Mutating a minibinder against the chloroplast ATP synthase epsilon chain

The target is the epsilon chain of chloroplast ATP synthase from the maidenhair fern Adiantum capillus-veneris. The site is a largely hydrophobic stretch of beta strands and their adjoining loops. Our 64-residue minibinder meets it with two helices, a short strand and loops of its own.

Target sequence: MVLSLCVMAPNRIVWNSEVREIILSTNSGQIGILPNHAPLLAALDMGVLKIRSDKQWSAMALMGGFAMIDNNRVIILVNEAERASEIDPEEARKSFQTAQAELAEAEGRRKLIEANLTFKRAKARLEASTIV

Starting binder: SIFEIFLERFDEAFDLLPRIRESGDPRARVILDGGSSDMEELREEMREELERLRAAYIYEKENQ

A model of the two together, with the target as the first chain:
């Protein structure tokens, strides 16, 4: 049994293949999806999508979106996505450290919100770049 | 067009919401973001995002 996975941004298809498993990051935690999963519509957090083809895991960073699961068909609609292979790990590490420092020093509601979004984006990119 | 396919997938998501609510299947779920727990608010948020994406796509197409 396999899942039909399609990950799309408005201007391109990011991923389109059959896969064995995915792990979604939602605001309530990570959810593993296997074939014959019940219908699911989920808002996705800024985070990592993990994808398994047979015995190999792939990852991509998602900057928010929605996942729709129905009848072994998984459609993920995102604003932005980066495959792990597109992310420079050293750059991602530096961006994460910078975002972490700026979050720690943020003062005021607006700055805190902006710094937290930058931190979540940087964390997702770093995590995706380091998964093997 | 890829954007037209994207819009069709968004419409499928809109249609899945009521089907999950009406299905009676305890395993079928909708997971809302932390800022919205109401299905009506979620549908409106999705519609607004779709409209923003449509406008951005038209702008980019006109300026190619």

All structures and binding outcomes here come from computation, and none has been measured. Each mutant is built on and compared with the best design so far, the parent sequence. Residues belong to the binder unless marked as the target's.

What do R29E and L53F do to the starting binder?

Result: The mutant is a far better predicted binder and becomes the parent sequence. L53, on the second helix, only grazes target P10 and N79, whereas F53 rests against target F66, L77, V78 and N79. Position 29, on the strand, keeps its backbone hydrogen bonds to target P39 and L41. The ring's longer reach may explain the gain, though neither mutation is tested alone.

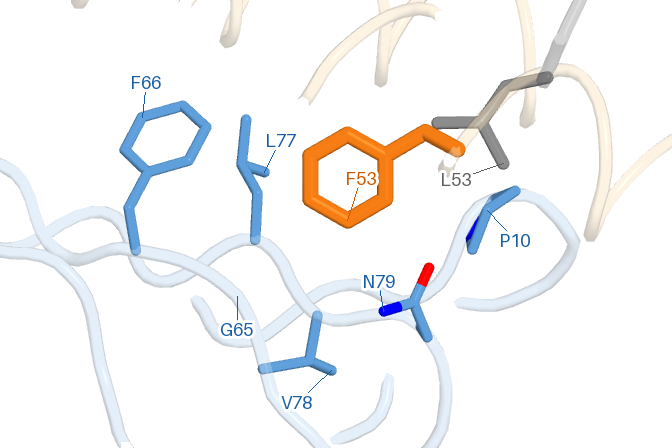
L53F near target F66, L77, V78 and N79, with the old side chain gray, the new one orange and target residues blue. The close-ups each come from a single predicted structure, whose polar contacts are dashed; only those that persist from model to model count as bonds in the text.

What about F53W with E60S?

Result: Predicted binding is about the same, and the parent sequence stays. W53 covers similar ground and hydrogen-bonds to target N79, while S60 gives up a faint contact with target N11. Elsewhere I20 leaves target P39 and L40, so gains and losses may cancel.

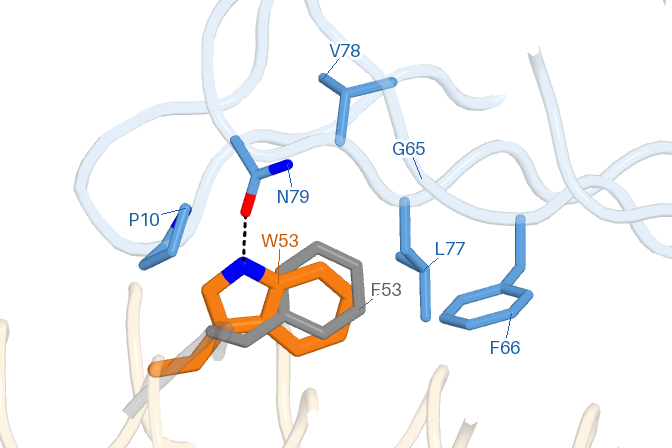
F53W beside target P10, F66, L77 and N79.

How do R27N and E29R fare?

Result: They make a better predicted binder, and both carry forward. Loop position 27 still just brushes target A38 and P39, and the restored R29 makes the same backbone bonds. F3 gains a backbone hydrogen bond to target P10, but contacts at the mutated positions don't explain the improvement.

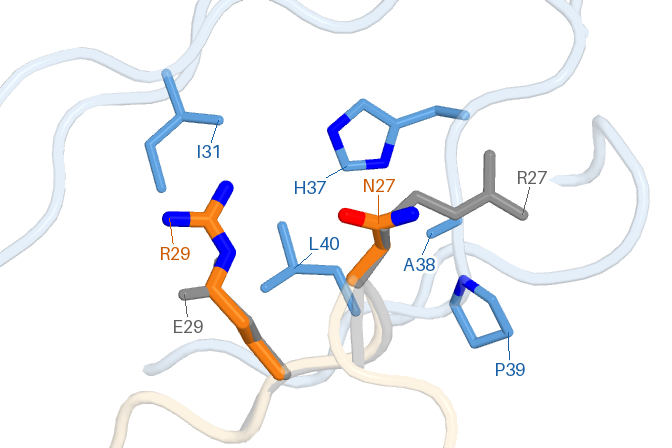
R27N and E29R near target A38, P39 and L40.

What happens with F6H, D33P and F53L?

Result: This is a far poorer predicted binder, with no reliable placement on the target. In the parent sequence, F6 on the first helix nestles among target M8, A9, P10 and L77. The more polar histidine probably suits that greasy patch badly, though the other mutations may contribute.

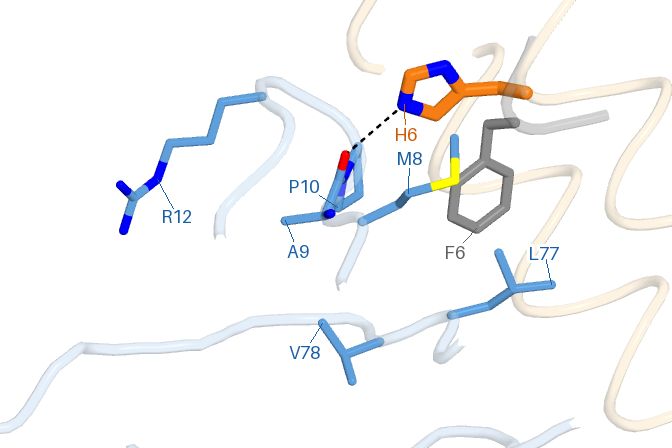
F6H with target M8, A9, P10 and L77.

Where do I2L, F6W and L32E lead?

Result: They give a far poorer predicted binder. W6 keeps the old neighbours and hydrogen-bonds to the backbone of target M8. However, L2 trades target N11 and R12 for target I13, and E32 loses the backbone hydrogen bond to target N27. One added bond need not make up for disruption elsewhere.

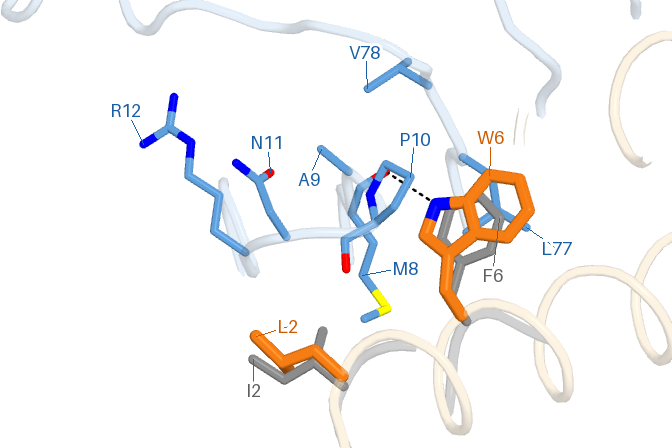
F6W and I2L among target M8, P10, N11 and R12.

And F6H paired with D11E?

Result: The mutant is a far poorer predicted binder. H6 leaves target A9, P10 and L77 to sit against target C6, M8 and I75, and nearby I2 and F3 lose contacts. Position 11 has no stable contact in either form, which points to F6H as the likely cause.

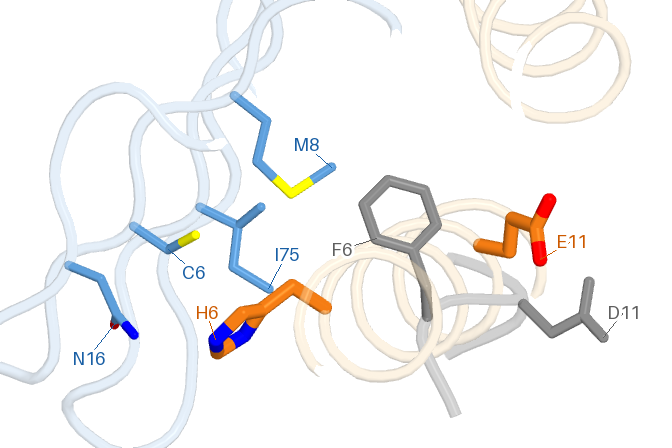
F6H and D11E near target C6, M8 and I75, with the old binder overlaid on the new pose.

What comes of the loop mutations L32A, D33P and G34D?

Result: A better predicted binder emerges and becomes the parent sequence. The backbone hydrogen bond to target N27 passes from position 32 to P33, which also leans on target A43. A32 and D34 make only glancing contact, while binder I31 gains target T26 and I31. Proline may steady the loop beside the strand, but the three mutations share the credit.

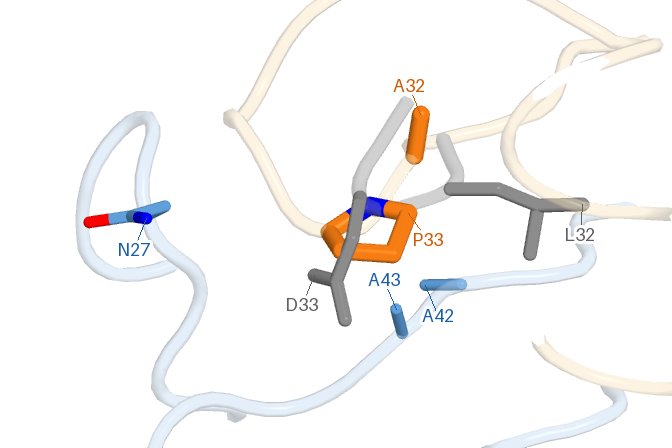
D33P and L32A beside target N27, A42 and A43.

How does the design respond to F6Y, E12Q and A28V?

Result: It becomes a far poorer predicted binder. Y6 retains only target M8, perhaps because its hydroxyl is hard to bury. Q12 loses both the salt bridge to target R73 and the contact with target M68, while V28 stays on target P39.

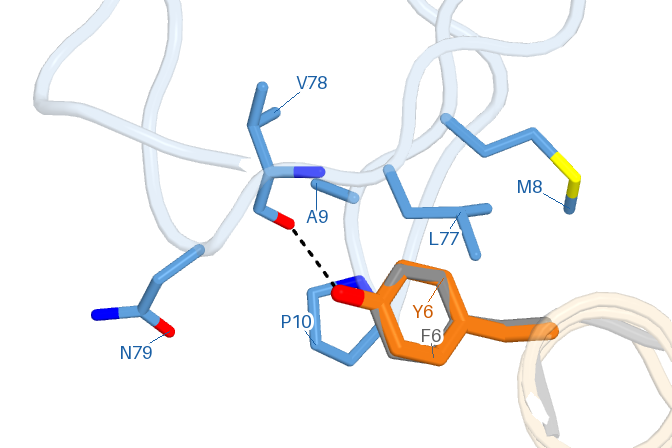
F6Y with target M8, A9, P10 and L77.

What is the effect of F3Y and I31V?

Result: The mutant is a comparable predicted binder and is not kept. Y3 holds target P10 as F3 does. The shorter V31 loses target I31 and L40 but preserves the backbone bonds to target L41 and A43, which may matter more.

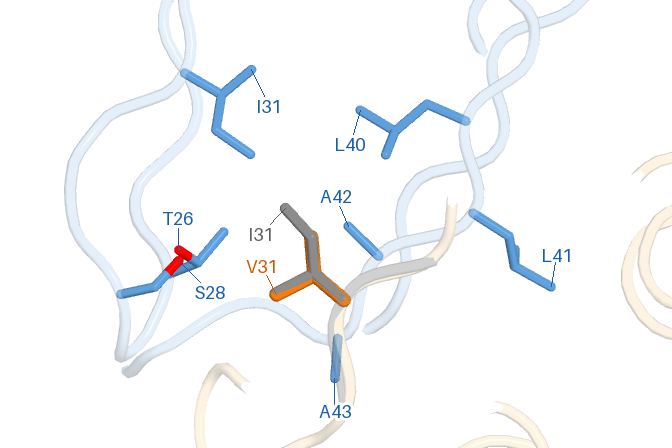
I31V among target T26, I31, L40 and A42.

What about I20G with E45Q?

Result: This pair makes a far poorer predicted binder, with no dependable bound structure. Glycine removes the side chain that covers target P39 and L40, and may loosen its loop. E45 lies against target F66 in the parent sequence, so that mutation could matter too.

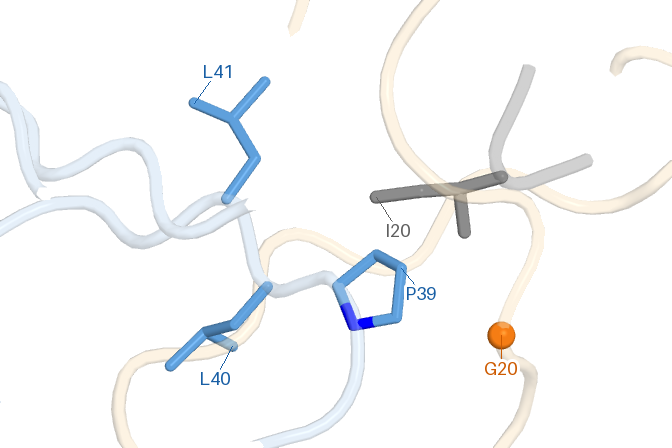
I20G near target P39, L40 and L41, with the mutant overlaid on the earlier pose.

How do E12N, D34E and L42F compare with the parent sequence?

Result: Together they give a poorer predicted binder. N12 loses the salt bridge to target R73, and E34 brings its negative charge near target D45, both plausible costs. On the second helix, F42 exchanges target L41 for target G65.

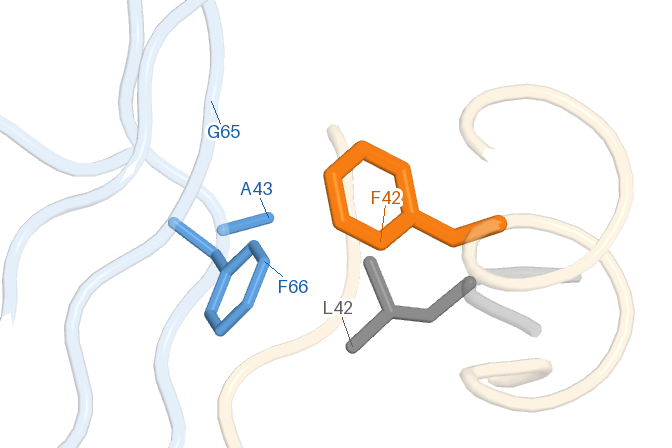
L42F near target A43, G65 and F66, with the old binder overlaid on the new pose.

What do P33S and E60S change?

Result: Predicted binding is essentially level, so the parent sequence stands. S33 no longer rests on target A43 but keeps the backbone bond to target N27, suggesting that proline is dispensable. S60 again sheds a marginal contact with target N11.

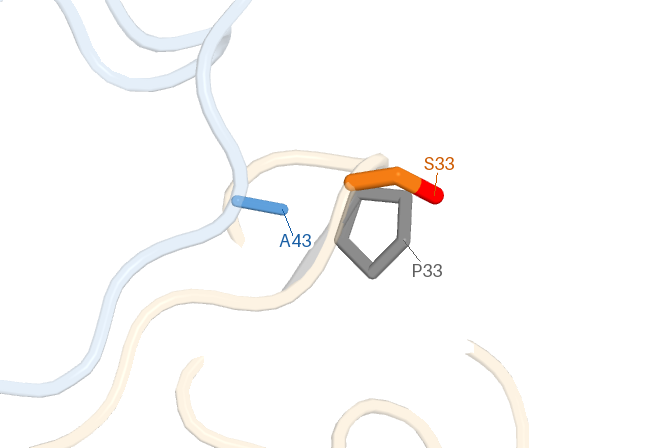
P33S beside target A43.

What follows from F6P and F53L?

Result: The mutant is a far poorer predicted binder. P6 reaches only target M8, and F3 loses its hold on target P10. Proline lacks both an aromatic ring and the backbone hydrogen a helix uses, so it may do double damage. L53 keeps target N79 and swaps target P10 for target L77.

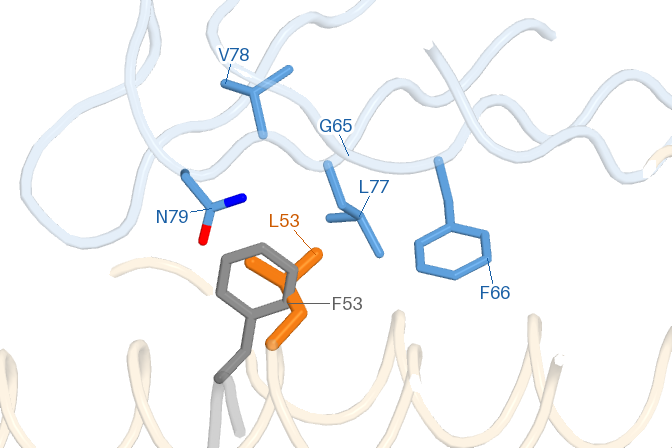
F53L near target F66, L77 and N79, with the old binder overlaid on the new pose.

How about F3N, F6S and M46H?

Result: This is a far poorer predicted binder whose position on the target is uncertain. Polar side chains replace hydrophobic ones that cover target M8, P10, L41, F66 and L77, probably removing support from both helices at once.

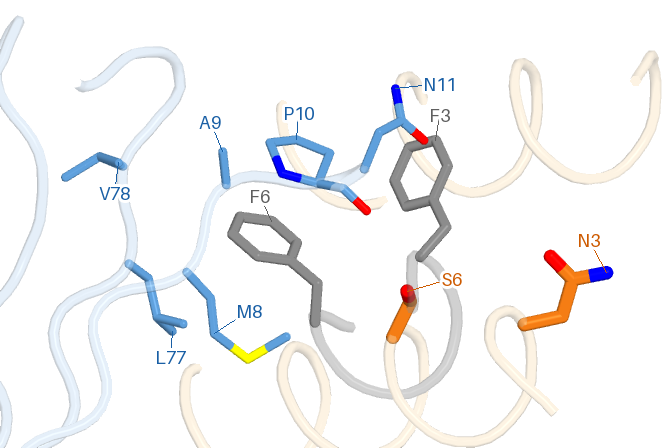
F6S and F3N near target M8, P10 and L77, with the mutant overlaid on the earlier pose.

Where do L16F and F53L take the design?

Result: They yield a better predicted binder, the new parent sequence. On the first helix, F16 keeps target M68 and extends to target D70, although R19 loses its salt bridge to that aspartate. L53 merely skims target P10, where F53 lies against target P10 and N79. The broader ring at 16 is the likelier contributor, but it is not isolated.

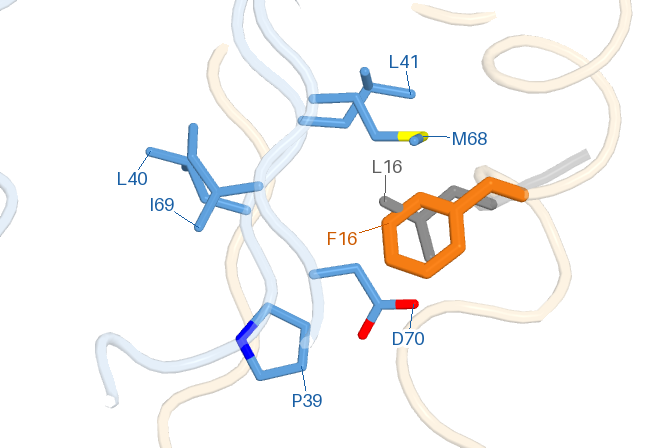
L16F among target P39, L41, M68 and D70.

What happens with F6I and A13I?

Result: A far poorer predicted binder comes out. I13 adds target L41 and L77 to alanine's contact with target M68, but I6 touches only target M8 and R12, and I2 and F3 lose contacts. Hydrophobicity alone seems insufficient at position 6, though extra bulk at 13 could also shift the helix.

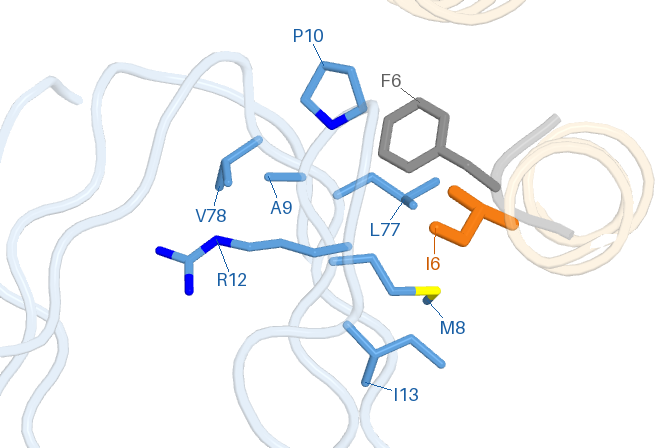
F6I with target M8, P10, R12 and L77.

How do D25L, A28D and L53F fare?

Result: The mutant is a poorer predicted binder. F53 regains its packing on target P10 and N79, but positions 25 and 28 both let go of target P39, as do I20 and the backbone of R29. Losing this loop's grip probably outweighs anything the ring adds.

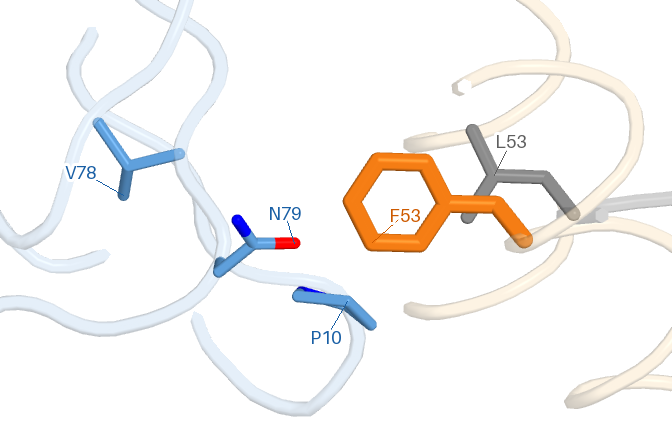
L53F beside target P10, V78 and N79.

What do R9V and G35H do?

Result: They produce a far poorer predicted binder that finds no convincing pose. Despite the like charge of nearby target R73, R9 lays its long side chain across target I75 and L77. Valine is shorter and less suited to a helix. G35 hardly meets target N27 and S28, but its flexibility may help the loop turn, so either mutation could be responsible.

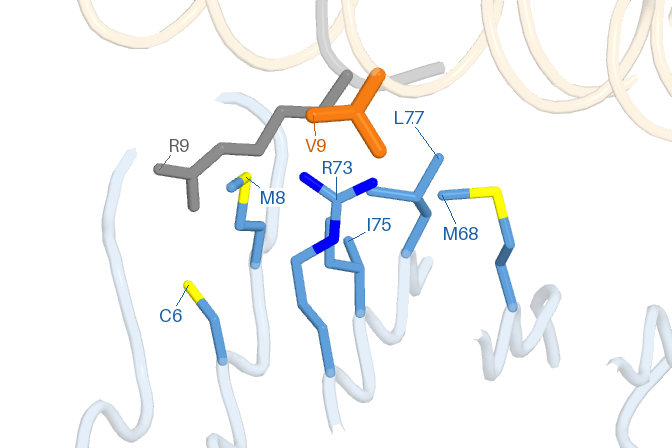
R9V near target R73, I75 and L77.

The best design overall is the mutant that adds L16F and F53L, a far better predicted binder than the start, with a confidently modelled interface. It carries L16F, R27N, L32A, D33P and G34D, with positions 29 and 53 back at their starting residues.

Final binder: SIFEIFLERFDEAFDFLPRIRESGDPNARVIAPDGSSDMEELREEMREELERLRAAYIYEKENQ

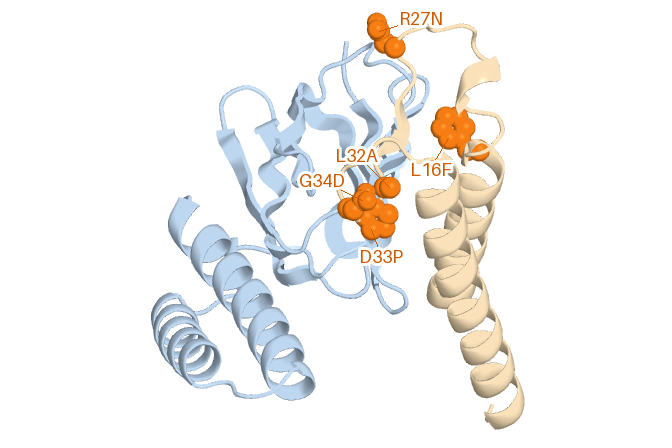
The final complex, with the target pale blue, the binder pale orange and side chains that differ from the start as orange spheres.

For this target, the predictions favor a first helix with phenylalanine at position 6, set among target M8, A9, P10 and L77. Every mutant that replaces it is a far poorer predicted binder, though each carries other mutations too. Along that helix they favor a long side chain at 9, an acid at 12 facing target R73, and an aromatic ring at 16 over target M68.

They also favor a strand whose backbone at 29 and 31 pairs with target P39, L41 and A43, flanked by hydrophobic I20 on target P39 and L40 and a loop backbone bond to target N27. Hydrophobic F10, L42 and M46 cover target F66 in the final model. There is latitude at 3, 31, 33 and 60, and any benefit of a ring at 53 seems to depend on context. The predictions argue against polar or shrunken side chains at the main hydrophobic contacts, an acid reaching toward target D45, and mutations that pull the binder's loop off target P39.